# Editing a nanobody against a Bacteroides DUF4248 protein

The target is a DUF4248 domain-containing protein from Bacteroides.

Target sequence: MENHCIEEPFVIRSYSKSELAHLYNPDMPIVPAMRKMRYWISRNPDLHKAMYQAAESPGDHRYTRRQVRLIVNTLGEP

Starting nanobody, numbered sequentially along the chain: QVQLVESGGGLVQAGGSLRLSCAASGFTGIVKVMRWYRQAPGKEREWVAAILVADDSTYYADSVKGRFTISRDNAKNTVYLQMNSLKPEDTAVYYCNVLERLARHHLEDYWGQGTQVTVSA

Here is the predicted structure of the unmutated complex.
Amino acid sequence: MENHCIEEPFVIRSYSKSELAHLYNPDMPIVPAMRKMRYWISRNPDLHKAMYQAAESPGDHRYTRRQVRLIVNTLGEP
Amino acid sequence: QVQLVESGGGLVQAGGSLRLSCAASGFTGIVKVMRWYRQAPGKEREWVAAILVADDSTYYADSVKGRFTISRDNAKNTVYLQMNSLKPEDTAVYYCNVLERLARHHLEDYWGQGTQVTVSA
């Protein structure tokens, strides 16, 4: 088995909520990973306020590019 | 060991100004967000303002927007809250909060002990 050193840069774009949750916690099942994402967003009221100022809602199945940028700027890249 | 020390609180008349400071030290990771919260007697702690270290973008609670300004000193891990046009309803203990990223999957936040702001009518 060859030495694996391939790391793709994280791209700021729209992601499904499950997809982004997996990127942040790849060793965790999807449901707990999504719960952890919601937890961190709720603990950061600046992030929560900024994420839901426009047409986006907590019930959406995706994070927009704008929301992903806010998440990364607050929490760091996955 | 992380330490957050708030200062600058006091008694001021309505319409006056105060500047709060929070000196932060002891971080071993990357500081991501610096924030102010406040808690009035008998009320829940509420968020006031935040500044993101990545791009210095700022965010405010609706109750303070236009009157308060959050800023930071890049060199010192110090965050400030300039409070203008103070009202009696701004009376509270003000707390500094800092979010630190210690590792890819490890974030922690820290709280200061608070500084009292009292605004008299």

Every structure here is modelled, and every statement about binding is a prediction from those models rather than a measurement.

## CDR2 and CDR3 against the target's helices

The first design makes the edit Asp55Glu in the binder's CDR2 loop and is predicted to impair binding. Both acids hydrogen-bond to target Asn73. Elsewhere, binder Lys32 gains a bond to the Asn73 backbone and binder Leu52 meets target Asp46, but binder Val33, Arg35 and Tyr37 lose their packing against target Thr74, Asn44 and Pro45, respectively. Those losses may outweigh the gains in this setting. The starting nanobody remains the running best.

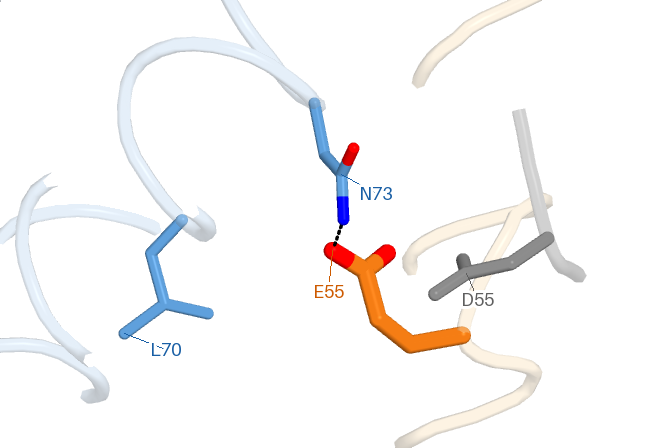
Asp55Glu beside target Leu70 and Asn73, with the old side chain gray, the new one orange and target residues blue. In every panel, a dashed line is a polar contact in that particular model; a bond that most other predictions lack is treated as absent in the text.

Leu52Phe in CDR2, combined with Arg104Ser and His105Arg in CDR3, is expected to reduce affinity. In the running best, Leu52 rests against target Asn73, Arg104 lies on target Pro78, and His105 touches target Tyr24 and hydrogen-bonds to its backbone. The variant cannot be placed reliably, so its contacts are unknown and no single edit can be blamed.

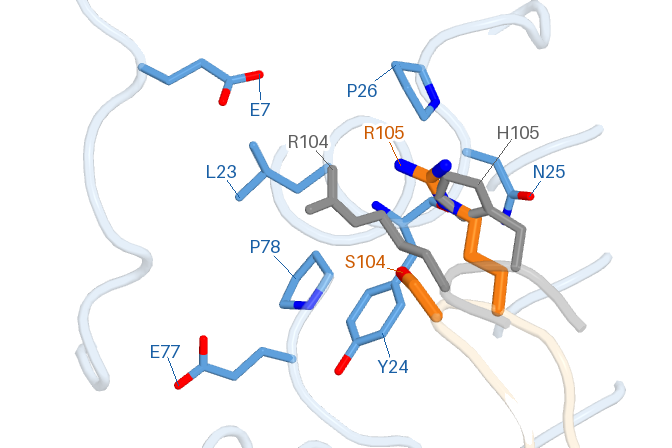
His105Arg and Arg104Ser, with target residues including Tyr24, Glu77 and Pro78.

With Ala50Asn in CDR2, the nanobody is expected to be a much weaker binder. The alanine's methyl group sits against target Asp46. A larger, polar amide may not fit there, although the model gives no dependable pose to confirm this. Ala50 stays.

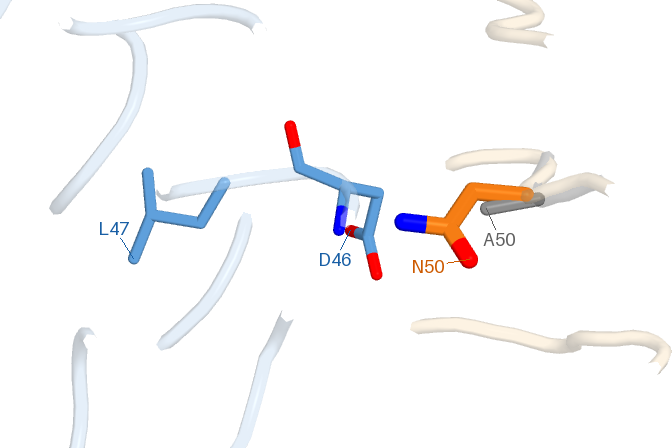
Ala50Asn near target Asp46 and Leu47, with the variant laid onto the earlier design's pose.

Leu52Ile is predicted to improve binding. Isoleucine lies against target Asn73 just as leucine does, so the contacts do not explain the gain. Branching closer to the backbone may fit the space better or steady the loop. This design becomes the running best, and Ile52 carries forward.

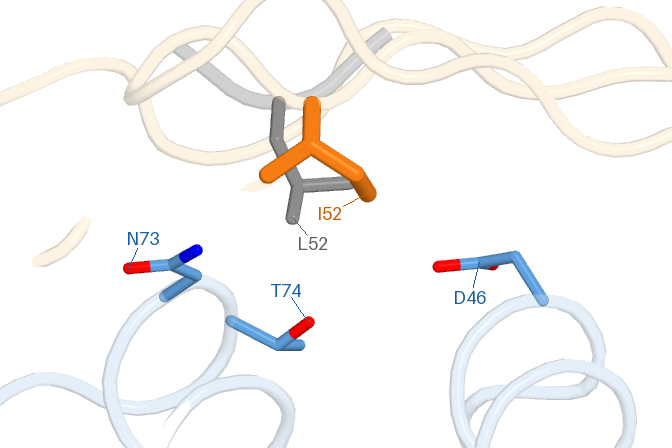
Leu52Ile with target Asp46, Asn73 and Thr74.

The next design combines Asp55Tyr, Tyr59Trp and Leu107Gly, and is expected to reduce affinity sharply. Beforehand, Asp55 hydrogen-bonds to target Asn73, Tyr59 covers target Asp46 and Ala50, and CDR3's Leu107 makes hydrophobic contact with target Leu75. No trustworthy pose emerges afterward. Added bulk in CDR2 and loss of the leucine side chain are both plausible causes, and none of the edits is kept.

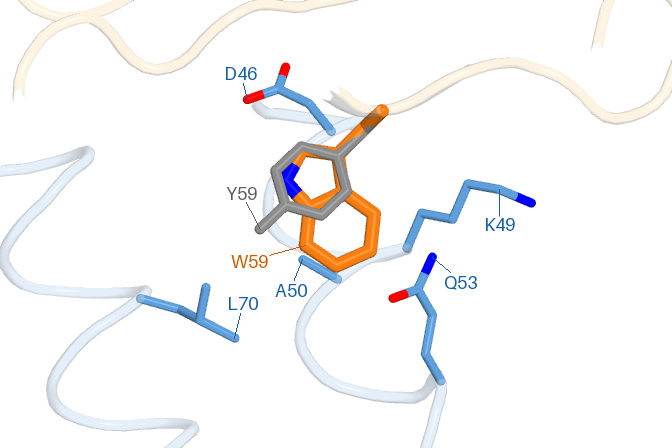
Tyr59Trp overlaid on the earlier design's pose, near target Asp46, Lys49 and Ala50.

## Around target Asp46 and Asn73

Arg35Met, in CDR1, is predicted to impair binding severely. The arginine lies against target Asn44 and Asp46, hydrogen-bonding to the first and forming a salt bridge with the second. Methionine keeps much of the length but has neither the charge nor the hydrogen-bond donors. The variant's placement is uncertain, yet this single edit suggests that arginine's polar tip matters, and Arg35 is retained.

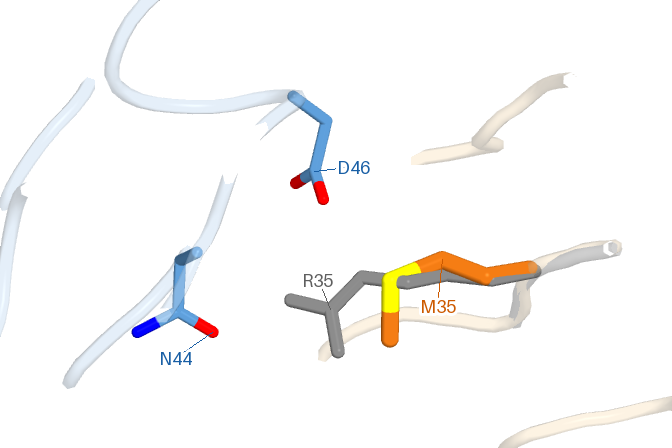
Arg35Met beside target Asn44 and Asp46, superimposed on the earlier design's pose.

Ala54Arg in CDR2 is expected to give a much weaker binder. Arginine keeps alanine's contact with target Asn73 and adds a hydrogen bond to it, while binder Leu99 loses contact with target Thr74. These changes hardly explain so large a setback, but they show that an added hydrogen bond does not guarantee a better design. The running best is unchanged.

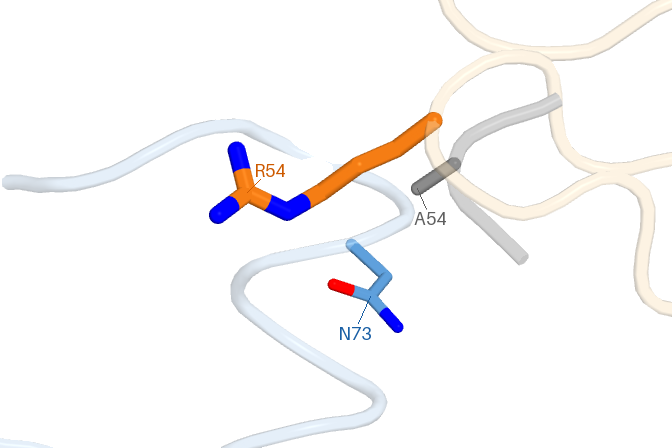
Ala54Arg next to target Asn73.

Lys32Arg in CDR1 is expected to leave affinity about the same. Lysine leans on target Thr74, whereas arginine hydrogen-bonds to the backbone of target Val72, Asn73 and Thr74. Binder Leu99 also shifts from target Thr74 to Trp40. Arginine suits the exposed carbonyls near a helix end, but the new bonds may only offset lost packing and displaced water. The edit is not adopted.

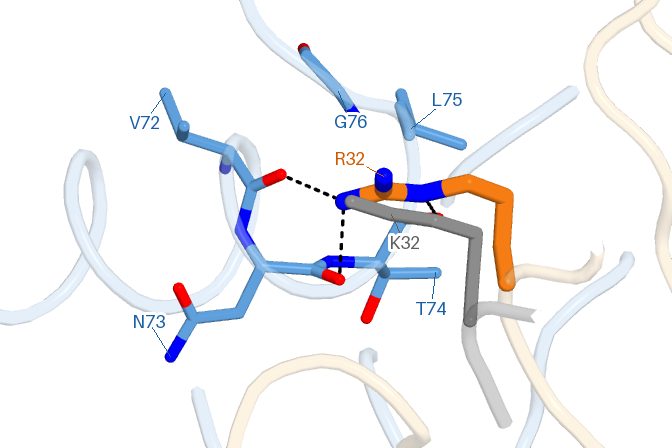
Lys32Arg along the target stretch from Val72 to Gly76.

Together, Arg35Tyr, Asp55Leu and Arg101Lys are predicted to impair binding greatly. They replace the arginine that bonds to target Asn44 and Asp46, the acid that bonds to target Asn73, and a CDR3 arginine that touches target Gly76 and bonds to the Glu77 backbone. The new contacts cannot be modelled with confidence. The result agrees with a need for Arg35 without isolating it, and the design is dropped.

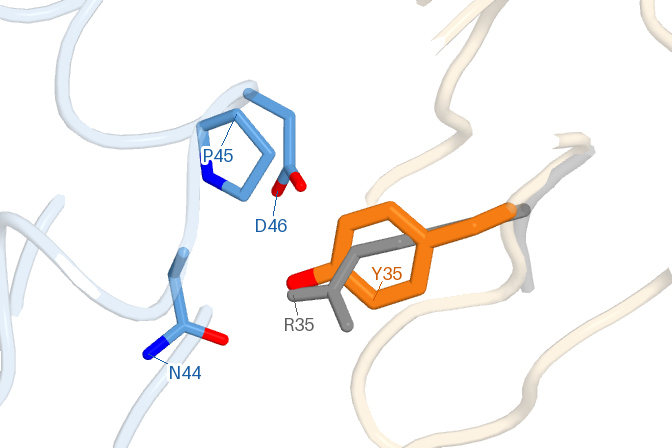
Arg35Tyr placed on the earlier design's pose, with target Asn44, Pro45 and Asp46.

## The packing surfaces of CDR2 and CDR3

A design carrying Tyr59Trp, Leu99Pro and Leu107Tyr is expected to be a far weaker binder. In the running best, Tyr59 meets target Asp46 and Ala50, while the two leucines meet target Thr74 and Leu75. Proline could distort CDR3, or the larger rings could crowd the interface. Without a reliable pose these remain guesses, and the edits are set aside.

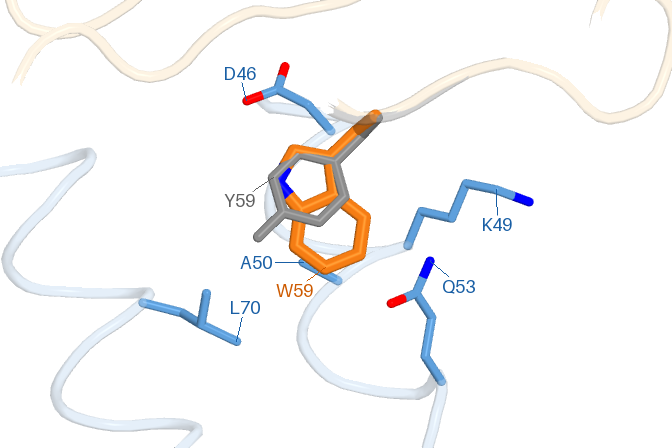
Tyr59Trp among target Asp46, Lys49, Ala50, Gln53 and Leu70, with the variant laid onto the earlier design's pose.

Ala54Val, Tyr59Phe and Arg104Lys together are predicted to make little difference to binding. Each replacement keeps its predecessor's target partners: Asn73 for valine, Asp46 and Ala50 for phenylalanine, and Pro78 for lysine. This suggests that the tyrosine hydroxyl and this particular arginine's tip are dispensable, although opposing effects could cancel. The running best stands.

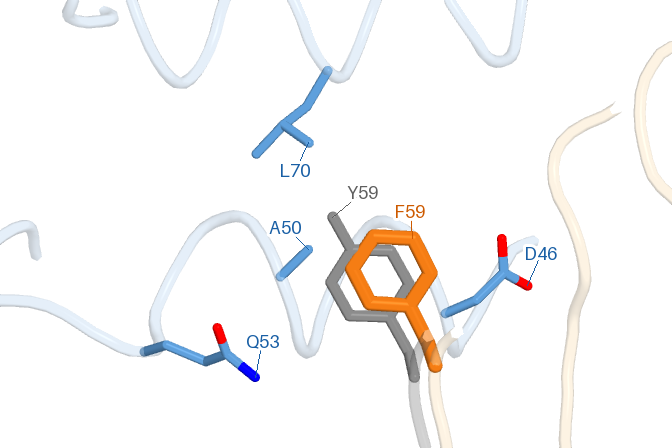
Tyr59Phe with target Asp46, Ala50, Gln53 and Leu70.

Combining Ala50Glu, Leu99Gln and His105Trp is expected to reduce affinity steeply. The original residues contact target Asp46, Thr74 and Tyr24, respectively, and the variant finds no convincing placement. Glutamate would put bulk and negative charge beside target Asp46, in keeping with the idea that binder position 50 has little room. The other edits may contribute too, and none carries forward.

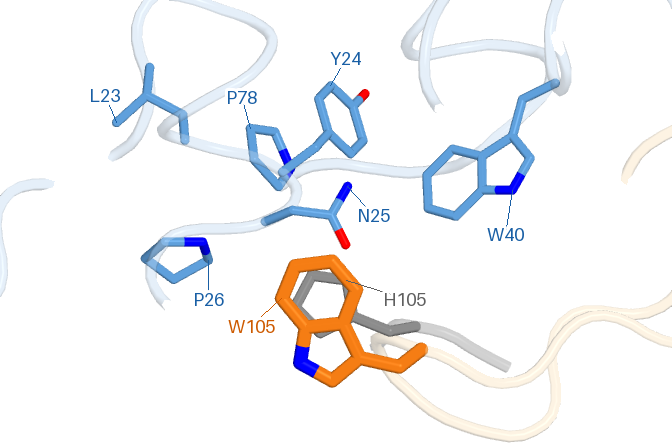
His105Trp superimposed on the earlier design's pose, near target Tyr24, Trp40 and Pro78.

Asp55Glu, Ser57Leu and Tyr59Val, all in CDR2, are predicted to improve binding. Glu55 keeps the hydrogen bond to target Asn73, lies along target Arg69, Leu70 and Asn73, and forms a salt bridge with Arg69. Leu57 grazes target Ala50 and Leu70, where serine has no steady contact. Val59 meets target Lys49 in place of tyrosine's Asp46 and Ala50. Binder His105 loses its bond to the target Tyr24 backbone.

Since Asp55Glu alone is unfavorable in the starting design, its altered neighbors may be what lets it reach target Arg69. All three edits enter the running best.

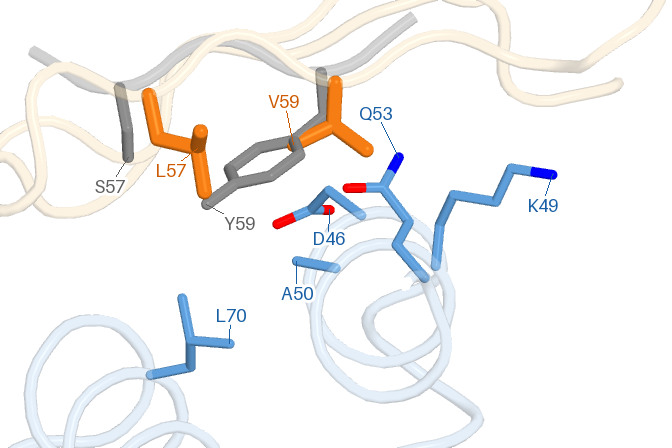
Tyr59Val and Ser57Leu with target Asp46, Lys49, Ala50, Gln53 and Leu70.

## Charged side chains near the target's C-terminus and Arg43

On this background, Ala54Arg is expected to leave affinity essentially unchanged. Arginine rests against target Asn73 as alanine does, with no new partner for its charge. The contrast with its earlier large penalty suggests that its effect depends on the rest of CDR2. The running best keeps alanine.

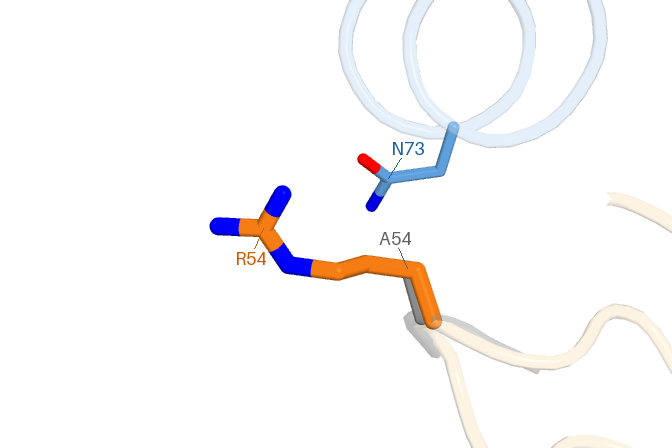
Ala54Arg beside target Asn73.

The design with Lys32Arg is expected to be about as strong a binder as the running best. Either side chain only brushes target Val72, Asn73, Thr74 and Gly76, so there is little apparent gain or loss. The edit is not taken up.

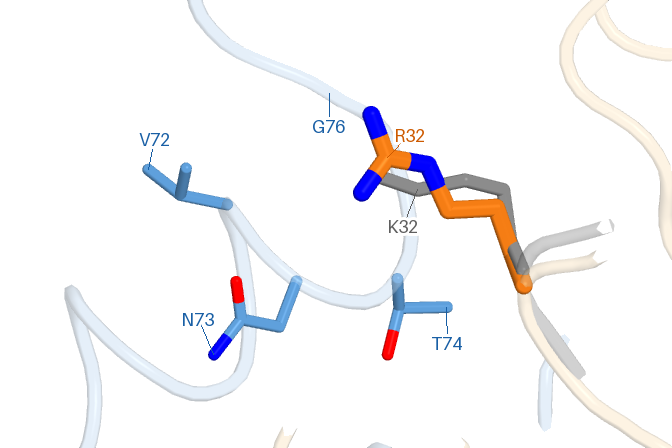
Lys32Arg with target Val72, Asn73, Thr74 and Gly76.

Asp109Glu in CDR3 is predicted to have little effect on binding. Aspartate forms a salt bridge with target Arg43, while the longer glutamate makes only marginal contact with it. That bridge may therefore contribute little, as is common for charge pairs exposed to water. Asp109 stays.

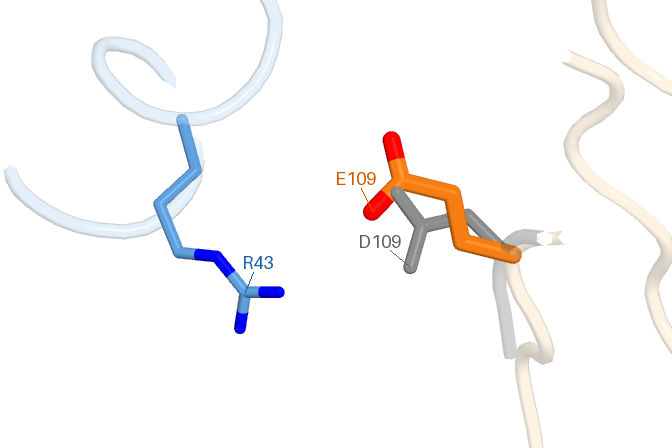
Asp109Glu next to target Arg43.

Ile30Glu, Lys32Arg and Ala54Arg together are expected to enhance affinity. In place of lysine's glancing contacts, Arg32 hydrogen-bonds to the backbone of target Val72 and Asn73 and settles against Thr74. Arg54 keeps the contact with target Asn73 and adds a salt bridge to target Glu77. Binder position 30, in CDR1, has no steady target contact before or after.

Neither arginine helps alone, so they may cooperate, or Glu30 may act indirectly on the loops. The design cannot separate these possibilities. It becomes the running best with all three edits.

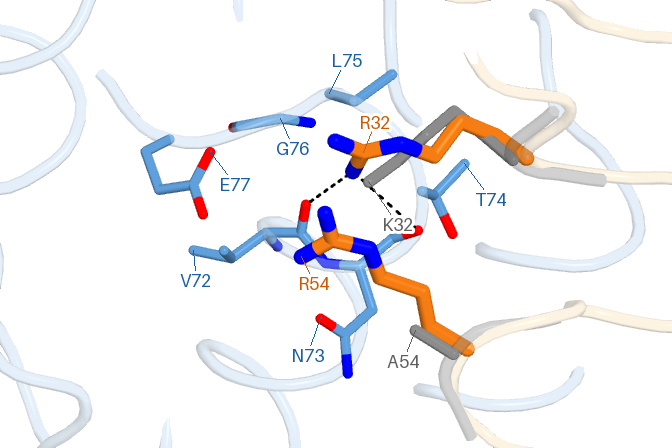
Lys32Arg and Ala54Arg along the target stretch from Val72 to Glu77.

## Nonpolar side chains near target Lys49 and Thr74

Val59Asn is predicted to impair binding severely. Valine sits against target Lys49, whereas asparagine only skims target Asp46. Binder Ile52 and Glu55 gain packing against target Asn73, and binder Arg101 gains a bond to the target Glu77 backbone, but these do not compensate. As tyrosine, phenylalanine and valine all appear in viable designs, position 59 probably needs nonpolar surface. Val59 is retained.

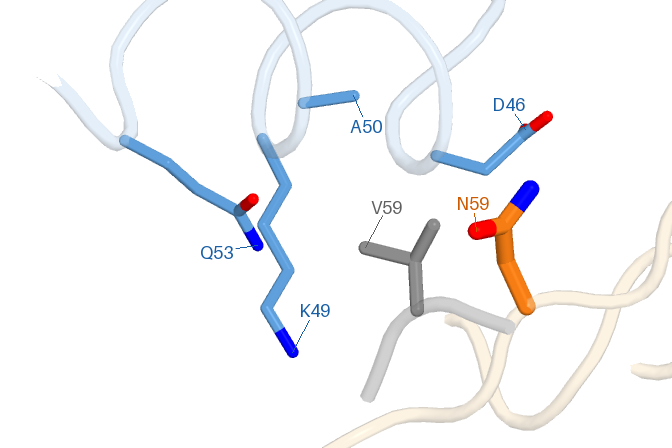
Val59Asn with target Asp46, Lys49, Ala50 and Gln53.

With Leu99Asn, the nanobody is expected to be a much weaker binder. Leucine lightly touches target Asn44 and Thr74, and asparagine holds no steady contact. Hydrogen bonds disappear from binder Arg32 to the target Val72 backbone, from Arg35 to target Asn44, and from Glu55 to target Asn73. In exchange, Arg32 gains contact with target Asn73 and a bond to Thr74, and Val59 meets target Asp46. Leucine may help position the surrounding loops despite its slight direct contact, and it stays.

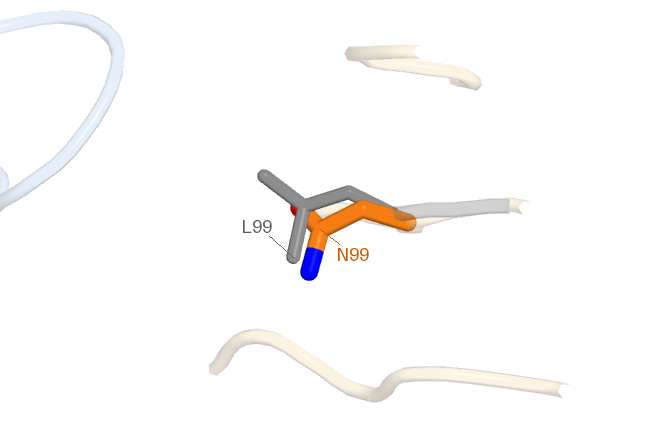
Leu99Asn, with the old binder laid onto the new pose and no target residue close enough to be drawn.

## The whole interface

The best design overall carries Ile30Glu, Lys32Arg, Leu52Ile, Ala54Arg, Asp55Glu, Ser57Leu and Tyr59Val. It is expected to be a far stronger binder than the starting nanobody, and its interface is modelled with confidence.

Its sequence: QVQLVESGGGLVQAGGSLRLSCAASGFTGEVRVMRWYRQAPGKEREWVAAIIVREDLTVYADSVKGRFTISRDNAKNTVYLQMNSLKPEDTAVYYCNVLERLARHHLEDYWGQGTQVTVSA

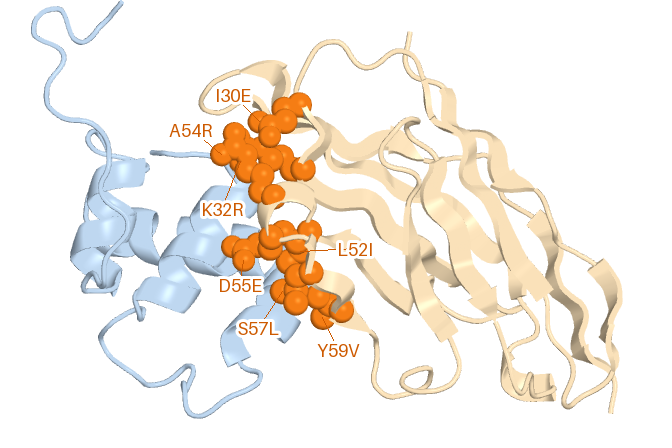
The whole final complex, with the target pale blue, the binder pale orange and side chains that differ from the start as orange spheres.

Around target residues 44 to 49, the predictions favor a binder with arginine at 35 to engage Asn44 and Asp46, a small alanine at 50 against Asp46, and a nonpolar side chain at 59, where valine meets Lys49. The binder's framework adds Trp47 against target Pro45, Asp46 and Lys49, and Asp62 paired with Lys49, though neither is tested by an edit.

Toward the target's C-terminus, they favor long, charged side chains. Binder Glu55 engages target Arg69 and Asn73, binder Arg32 bonds to the backbone at the helix end, and binder Arg54 and Arg101 pair with target Glu77. The edits at 32, 54 and 55 help only in combinations, so they are best kept with their companions. Among the binder's nonpolar residues, the predictions prefer isoleucine to leucine at 52 and favor keeping Leu99. Leu107, which lies against target Trp40 and Leu75, is probably worth keeping too, although it is never edited alone.

The predictions argue against removing the binder's Arg35, enlarging its Ala50, or putting a small polar residue such as asparagine at 59 or 99.